# An antibody Fv against a Sphingomonas acyl carrier protein

The target was an acyl carrier protein from Sphingomonas. Its site was largely helical and rich in acidic side chains, with hydrophobic patches among them.

Target sequence: MDIASRVRIIASREFSRHIDDVQPETKLVTFGIDYIDIACLAIELQDRLGIELSHAELERLEKPTATVADLIGMVERAKVMA

Starting Fv: VH: QVQLVQSGAEVKKPGSSVKVSCKASGGTLSNVIVSWVRQAPGQGLEWMGWISTDSGDTNYAQKFQGRVIITADESSNTAYMELNSLKSEDTAVYYCAKSGYPMRSEGGYEYALLLYIWGQGTMVTVSS VL: DIVLTQTPLSLPVSLGDQASISCRSSQSVVHSNGNNYLHWYLQKPGQSPKLLIYKVSSRASGVPDRFSGSGSGTDFTLKISRVEAEDLGVYFCSQHVNTLTVTFGAGTKLELK

Predicted complex (target, then binder):
């Protein structure tokens, strides 16, 4: 299973949304989540995918324009470093 | 998958100190918040404090201010809690717990103090 | 400090019963962002506590949908629609609305009659 699909599944579970609502172009703000939800997702991504996520990467997710694609890109960059 | 593995049980005398370790296995303590919580036998949960592993910043519950020191060593993937001047009432199971990374907001950092993953606990018995 | 008062302290049930646990806070747990920072943990006998529900109603990963949370401001409820043996233990509510400190309720022990 590719990284994009793994990230979408983890996010679908963490945000309690159907996988079809977790598309790369979907803005994270549409899930009605706050920084606690982002923090929980970051824990799941780090632990399930064996990666480390930097403060700078996580801050990019605070922007109202942040999307699932941005989330996937963050994980892809972290996997290269791993 | 991910586990927080704590050091073994300790028996201490009043007036001494204890230092409990909390090591992440199958996961990381990089860029997270680690909290410490204790539970006296038959009692509820009592939050002691946290450390931000990124910045080294700490915050302690008022009850423990001046007696507790929480530290982290990212290179060993381990956090520590040291409790000084032990009394019999400090007899408890001590837990570490992993929380999310602090997020910047307009008013500074906001900390996600949701205790998402817990260690197995360390029994500390204080008796003469 | 915000005090969390749980009722009842002990809740005897039969398997298959519906269960309801109350948590009342001495002050609002509504953060300036509009969210209620009220959470629930379950400690099964002989185990560490585990996150069950966060922000009132969001189930943690792997938590079955028979668990539901509700409430706002100062009054919160955890419900179990059909109690199973694995649900027995002590339920704690928790809050961190100031994002700097954490308090817990005293716990509610869910036990067999």
């Amino acid at each position: 299973m590719d990284i994009a699909s793994r990230v979408r599944i983890i996010a679908s579970r963490e945000f309690s949304r159907h996988i079809d609502d977790v598309q790369p172009e979907t803005k994270l703000v549409t899930f009605g989540i706050d920084y606690i939800d982002i923090a929980c997702l970051a824990i799941e991504l780090q632990d399930r995918l064996g990666i480390e996520l930097s403060h700078a990467e996580l801050e990019r997710l605070e922007k109202p324009t942040a999307t699932v694609a941005d989330l996937i890109g963050m994980v892809e960059r972290a996997k290269v470093m791993a | 998958q991910v586990q927080l593995v704590q050091s073994g049980a300790e028996v201490k005398k009043p007036g001494s100190s204890v230092k409990v370790s909390c090591k992440a296995s199958g996961g990381t303590l990089s860029n997270v918040i680690v909290s410490w919580v204790r539970q006296a036998p038959g009692q509820g949960l009592e939050w002691m404090g946290w450390i931000s592993t990124d910045s080294g910043d700490t915050n302690y519950a008022q009850k423990f201010q001046g007696r507790v020191i929480i530290t982290a060593d990212e290179s060993s993937n381990t956090a520590y809690m040291e409790l000084n001047s032990l009394k019999s009432e400090d007899t408890a199971v001590y837990y570490c717990a992993k929380s999310g990374y602090p997020m910047r907001s307009e008013g500074g950092y906001e900390y996600a103090l949701l205790l998402y993953i817990w260690g197995q606990g360390t029994m500390v018995t204080v008796s003469s | 400090d915000i005090v969390l008062t749980q009722t009842p302290l002990s809740l005897p049930v039969s398997l298959g019963d519906q269960a309801s646990i109350s948590c009342r806070s001495s002050q609002s747990v509504v953060h300036s962002n509009g969210n209620n920072y009220l959470h629930w943990y379950l400690q099964k006998p002989g185990q560490s506590p585990k996150l069950l529900i966060y922000k009132v109603s969001s189930r943690a990963s792997g938590v079955p949908d028979r668990f539901s949370g509700s409430g706002s401001g100062t009054d919160f409820t955890l419900k179990i629609s059909r109690v199973e043996a694995e649900d027995l233990g002590v339920y704690f509510c928790s809050q961190h609305v100031n994002t700097l400190t954490v308090t817990f309720g005293a716990g509610t022990k869910l036990e067999l009659k």

Residues were numbered sequentially along each chain, not by an antibody scheme. All structures and effects on binding came from a computer model, and none was measured. Each candidate was compared with the parent sequence, the best design up to that point.

## The heavy-chain loops

The first candidate was heavy G100R/R104I. In CDR-H3, Gly100 had grazed target Ala39 and Ile43, and Arg104 had formed a salt bridge with target Glu59. Predicted affinity fell sharply, and the model could not place the antibody with confidence. Crowding at position 100 or the lost charge pair could have been responsible.

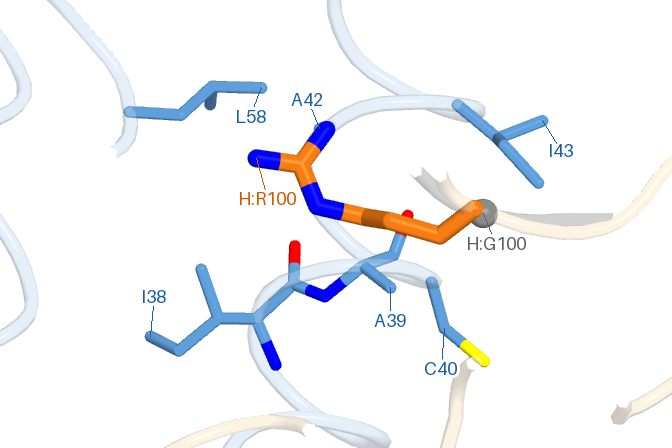
Heavy G100R laid onto the parent's pose near target Ala39 and Ile43, with the old side chain gray, the new one orange and target residues blue. Throughout, dashed lines are the polar contacts of just the one model drawn; some don't hold up in repeat predictions, and the text doesn't count them.

Heavy S30T/Y109T changed Ser30 in CDR-H1, which hydrogen-bonded to target Glu52, and Tyr109, which had no lasting target contact. The candidate ranked about level and was not kept. Thr30 only brushed Glu52 and Thr109 made no stable contact, suggesting that the serine's hydrogen bond mattered little.

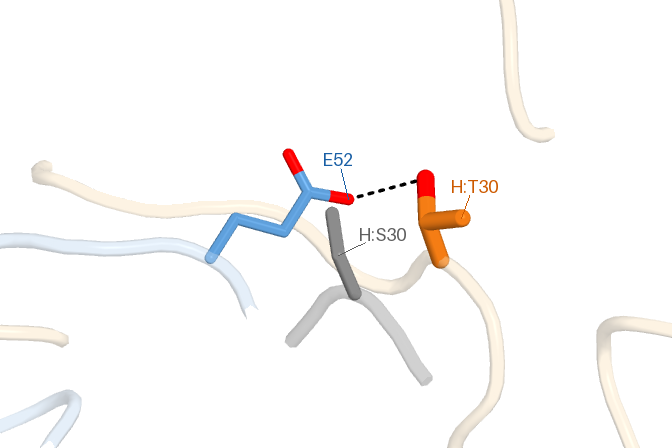
Heavy S30T beside target Glu52.

Heavy Y101K/M103R replaced Tyr101, which lay against target His55 and Leu58, and Met103, which touched target Tyr35, Leu58 and Glu62. Predicted affinity rose, and this became the parent sequence. Lys101 kept the tyrosine's contacts and added a hydrogen bond to the target Leu53 backbone, while Arg103 stayed against Tyr35 and formed a salt bridge with Glu62. Long, positive side chains probably suited this acidic surface, although the two contributions could not be separated.

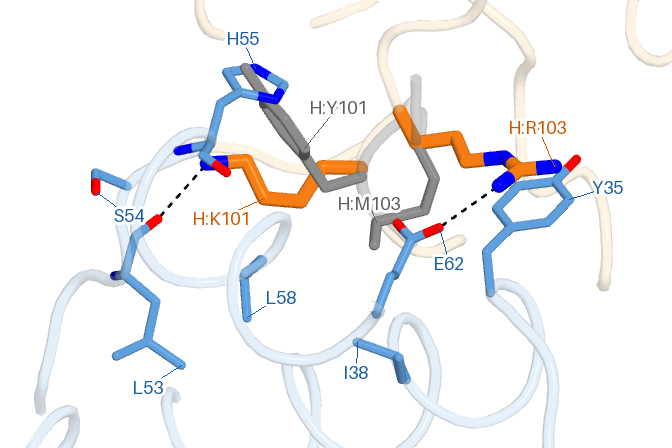
Heavy Y101K/M103R among target Tyr35, Leu53, His55, Leu58 and Glu62.

Heavy R103Y then exchanged that arginine, with its Tyr35 contact and Glu62 salt bridge, for an aromatic residue. The candidate ranked far worse and yielded no reliable pose. A rigid, neutral ring presumably could neither pair with the charge nor fit as a flexible chain had.

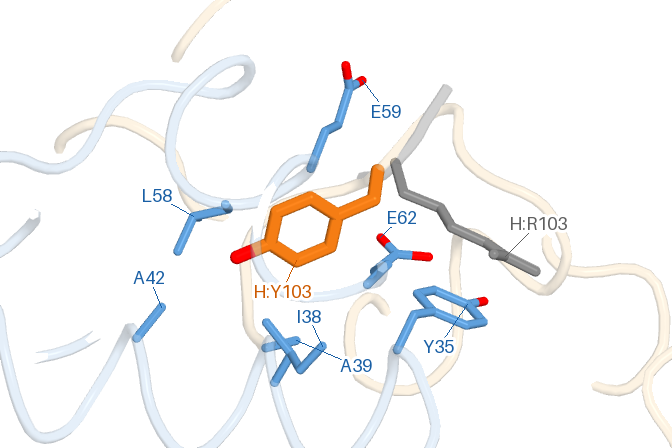
Heavy R103Y laid onto the parent's pose near target Tyr35, Leu58 and Glu62.

## The light-chain framework and CDR-H1

Light Y54R altered a framework tyrosine that touched target Ile36 and hydrogen-bonded to Asp37. The mutation was predicted to strengthen binding greatly and was carried forward. Arg54 formed salt bridges with target Glu14 and Asp37, hydrogen-bonded to the Glu14 backbone and rested against Cys40. One positive group serving two neighboring carboxylates was the likely source of the gain.

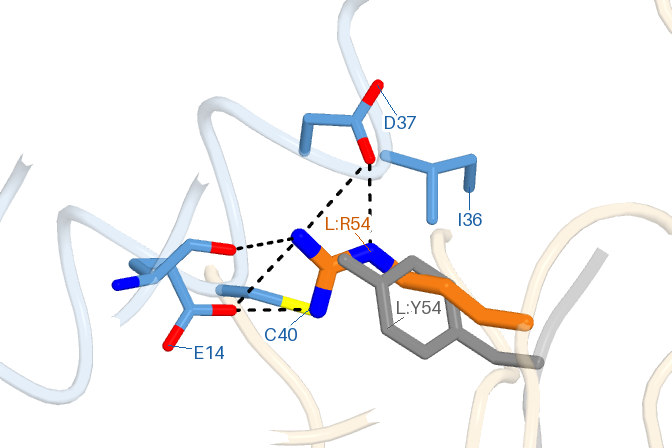
Light Y54R with target Glu14, Ile36, Asp37 and Cys40.

Heavy G26L/S30Y enlarged two CDR-H1 residues, which in this parent only skimmed target Asp47 and Gln46, respectively. Predicted affinity increased, and both mutations joined the parent sequence. Leu26 remained marginal to the interface, whereas Tyr30 lay against target Glu52 and hydrogen-bonded to Gln46 through its own backbone. Heavy Asn31 also traded a hydrogen bond with Glu52 for bonds to His55 and the Leu53 backbone. The loop may have seated better, but neither mutation was tested alone.

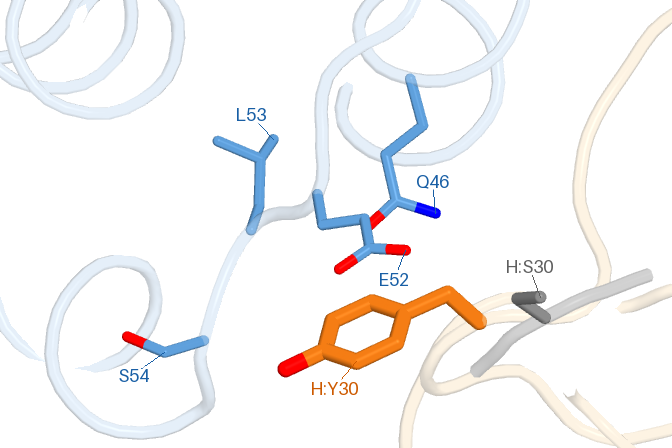
Heavy S30Y near target Gln46, Glu52 and Leu53.

## CDR-H3 and the flanking contacts

Heavy G100Y/Y116K changed the glycine near target Ala39 and Ile43, together with Tyr116, which hydrogen-bonded to target Glu14 and Glu44 and covered Cys40 and Ile43. By the model, this candidate was less likely to bind. Yet Tyr100 made broad contacts from Ala39 to Leu58, and Lys116 formed salt bridges with both glutamates. Heavy Asn31, Lys101 and Pro102 lost contacts around target His55 and Leu58, but the contacts did not clearly explain the decline.

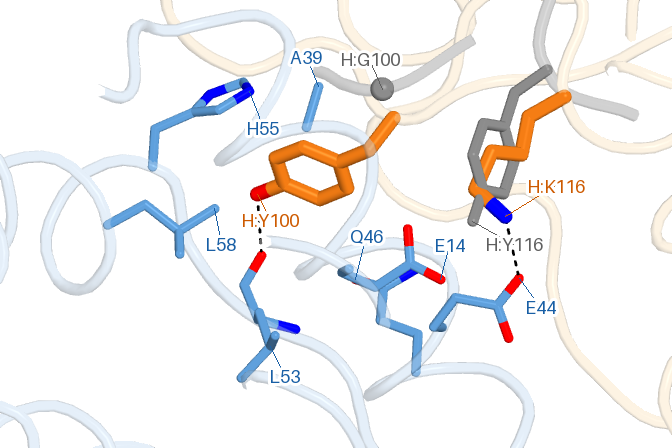
Heavy G100Y/Y116K with target Glu14, Ala39, Glu44, His55 and Leu58.

Heavy R103F/light R54Y removed the arginines that paired with target Glu62 and with Glu14 and Asp37, respectively. Predicted affinity decreased steeply. Neither ring held a persistent target contact, and light Asn33 lost its hydrogen bond to target Asp34. The result was consistent with the earlier single mutations, which had favored arginine over tyrosine at both positions.

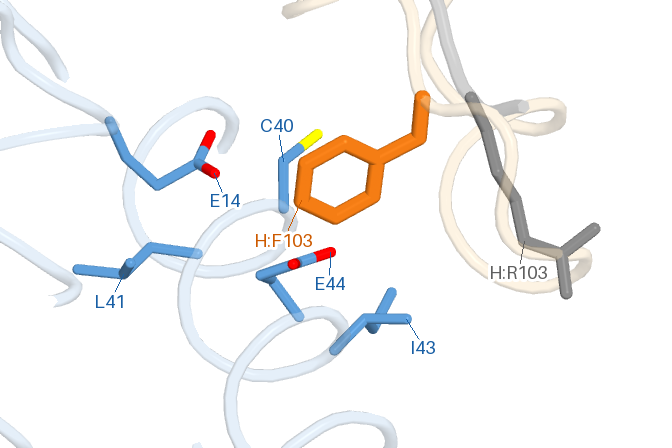
Heavy R103F, with the parent laid onto the new pose and target Glu14, Cys40, Ile43 and Glu44 drawn.

Heavy Y30F took the hydroxyl from the tyrosine that lay against target Glu52 and bonded to Gln46 through its backbone. Predicted affinity held steady, and the parent sequence was retained. Phe30 preserved both interactions and also touched target Leu53, so the hydroxyl appeared dispensable.

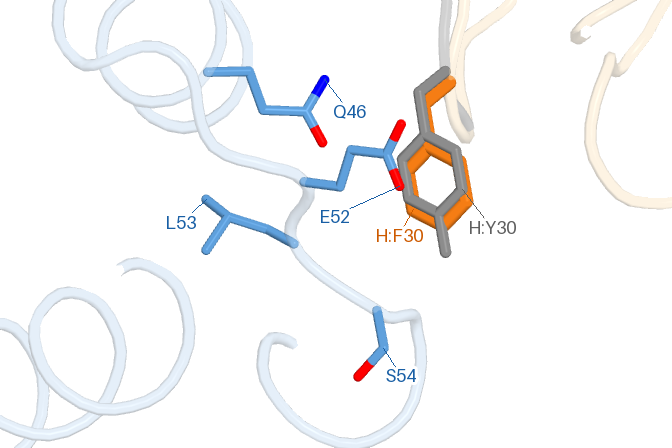
Heavy Y30F beside target Gln46, Glu52 and Leu53.

In heavy T28A/L114I, the outgoing Thr28 had touched target Gln46 and made a backbone hydrogen bond to Asp47, while Leu114 had touched target Ile36. The pair ranked worse. Ile114 kept Ile36 and reached Cys40, but Ala28 was left with only a glancing contact to Asp47. A looser CDR-H1 was one plausible cause, since heavy Asn31 also lost its bond to the target Leu53 backbone.

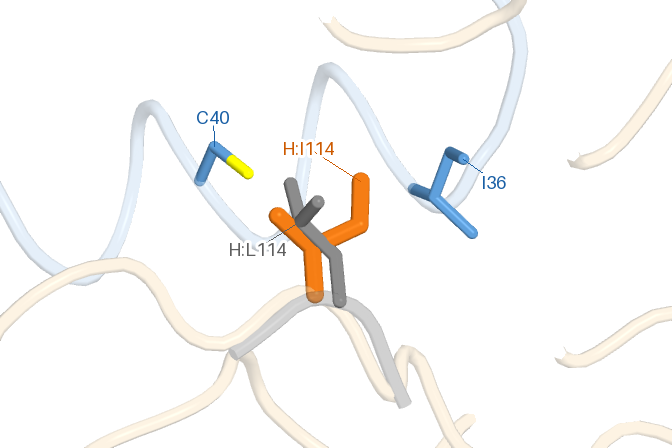
Heavy L114I against target Ile36 and Cys40.

Heavy Y116R/light R54P replaced the two residues that shared target Glu14 and Cys40, the tyrosine also bonding to Glu44 and the arginine to Asp37. The model predicted much weaker binding. The pose shifted: Arg116 paired with target Asp34 and Asp37 instead, Pro54 touched only Ile36, and heavy-chain hydrogen bonds to target His55 disappeared. Salt bridges in a new location apparently did not compensate for the original arrangement.

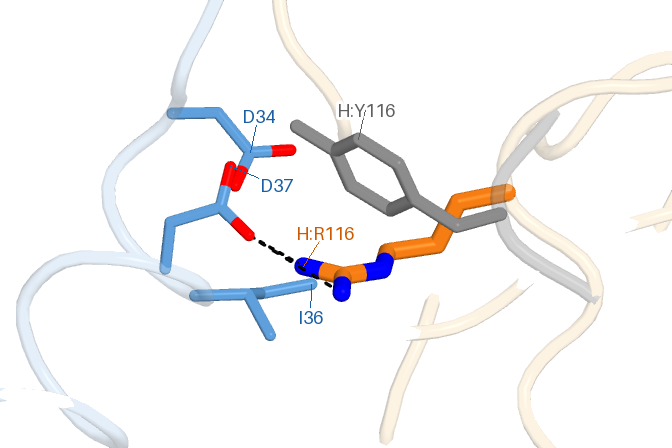
Heavy Y116R near target Asp34, Ile36 and Asp37, with the parent laid onto the new pose.

Heavy G27R/R103L put an arginine where glycine had grazed target Asp47, and removed the one that engaged Tyr35 and Glu62. Predicted affinity fell. Arg27 gained a salt bridge with target Glu52, but Leu103 touched only His55, and heavy Thr28 lost its Gln46 contact and Asp47 hydrogen bond. Overall charge was unchanged, which suggested that placement mattered.

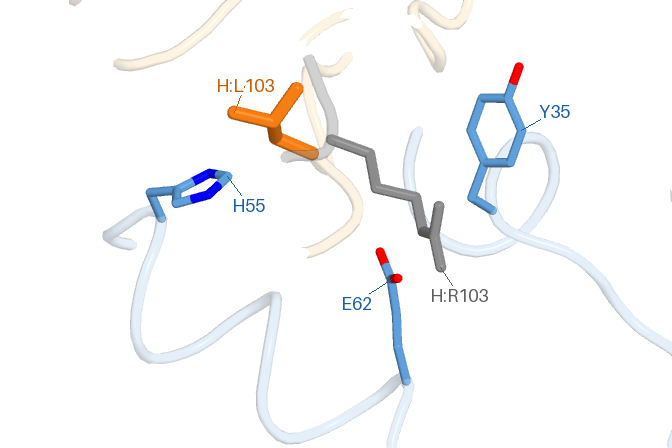
Heavy R103L with target Tyr35, His55 and Glu62.

## The surface around target Glu14 and Glu44

Heavy Y116W enlarged the ring that covered target Cys40 and Ile43 and hydrogen-bonded to Glu14 and Glu44. The mutation was predicted to weaken binding. Trp116 touched all four residues but hydrogen-bonded only to Glu44, and light Arg54 lost its Glu14 salt bridge and Cys40 contact. The indole probably crowded that neighboring arginine.

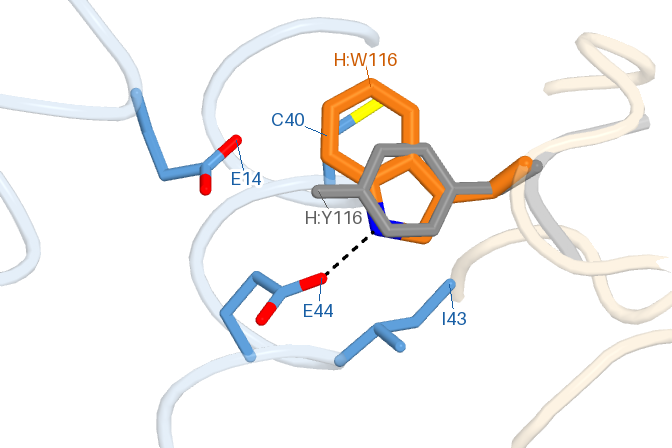
Heavy Y116W among target Glu14, Cys40, Ile43 and Glu44.

Heavy Y30S/light R54Y restored two starting residues, replacing the tyrosine at target Gln46 and Glu52 and the arginine bridging Glu14 and Asp37. This candidate ranked far worse, with no dependable placement on the target. Losing the salt bridges likely contributed, though it did not fully explain the uncertain pose, since earlier parents had carried both restored residues.

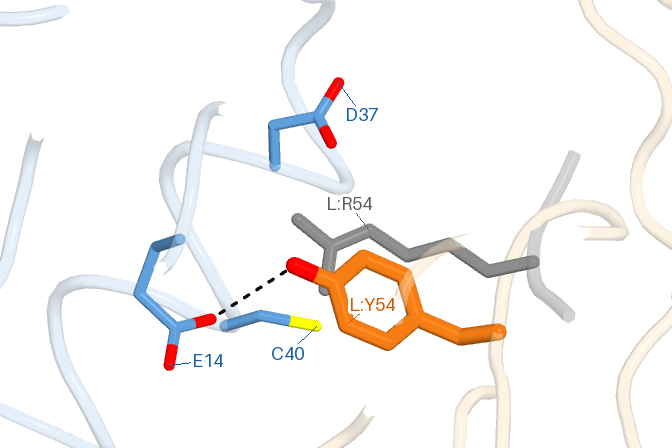
Light R54Y with target Glu14, Asp37 and Cys40.

Heavy G100E/Y116D introduced acids at the glycine beside target Ala39 and Ile43 and at the tyrosine bonded to Glu14 and Glu44. Predicted affinity decreased greatly, and the model settled on no convincing complex. Repulsion from the acidic target was a reasonable explanation, possibly compounded by the missing ring and added bulk at position 100.

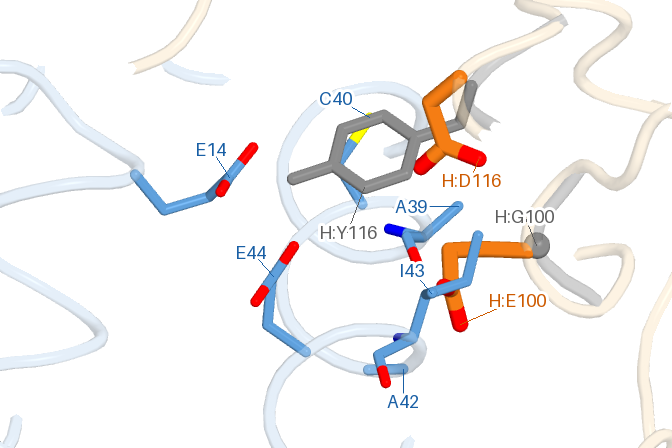
Heavy G100E/Y116D laid onto the parent's pose near target Glu14, Ala39, Ile43 and Glu44.

Heavy V32S/Y116I changed a valine that lightly touched target Gln46, along with the same tyrosine spanning Glu14 and Glu44. By the model, the candidate was much less likely to bind. Ile116 retained Cys40 and Ile43 but could not hydrogen-bond to the glutamates. Ser32 made no lasting contact, and heavy Thr28 and Tyr30 lost their hold on target Gln46 and Asp47, so either mutation could have contributed.

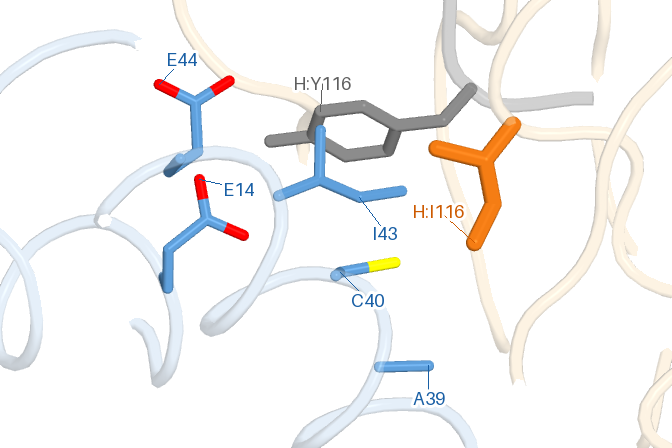
Heavy Y116I among target Glu14, Cys40, Ile43 and Glu44.

## What the target favored

The best design carried heavy G26L/S30Y/Y101K/M103R and light Y54R. It ranked far better than the start, with a confidently predicted interface.

Final Fv: VH: QVQLVQSGAEVKKPGSSVKVSCKASLGTLYNVIVSWVRQAPGQGLEWMGWISTDSGDTNYAQKFQGRVIITADESSNTAYMELNSLKSEDTAVYYCAKSGKPRRSEGGYEYALLLYIWGQGTMVTVSS VL: DIVLTQTPLSLPVSLGDQASISCRSSQSVVHSNGNNYLHWYLQKPGQSPKLLIRKVSSRASGVPDRFSGSGSGTDFTLKISRVEAEDLGVYFCSQHVNTLTVTFGAGTKLELK

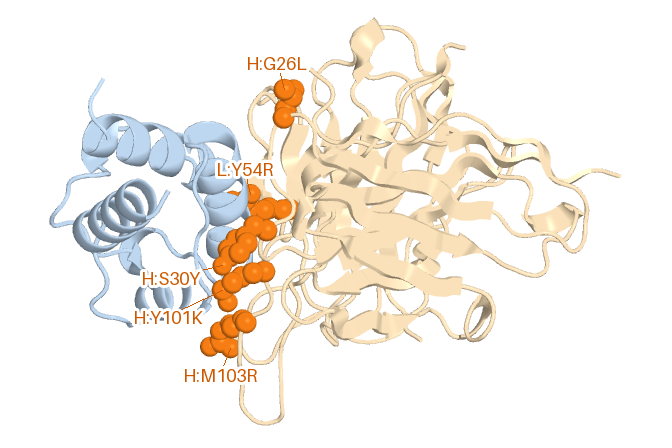
The final complex, with the target pale blue, the binder pale orange and side chains that differ from the start as orange spheres.

The predictions favored long, positive side chains placed at particular target acids, most clearly light Arg54 between Glu14 and Asp37 and heavy Arg103 at Glu62. Heavy Lys98 at Asp47 and light Lys55 at Asp34 and Asp37 fitted this pattern but were never varied. Heavy Lys101 lay along target His55 and Leu58, and light CDR-L1 supplied hydrogen bonds to target Asp34.

At heavy 116, the model preferred tyrosine, whose ring covered target Cys40 and Ile43 while its hydroxyl reached the glutamates. Heavy 30 accepted tyrosine or phenylalanine. Keeping heavy Gly100 and Thr28 also looked prudent, although they were changed only in pairs.

The predictions argued against rings at heavy 103 or light 54, a larger ring at heavy 116, and acids facing this acidic surface. Extra contacts or salt bridges were not enough when they came at the expense of established ones.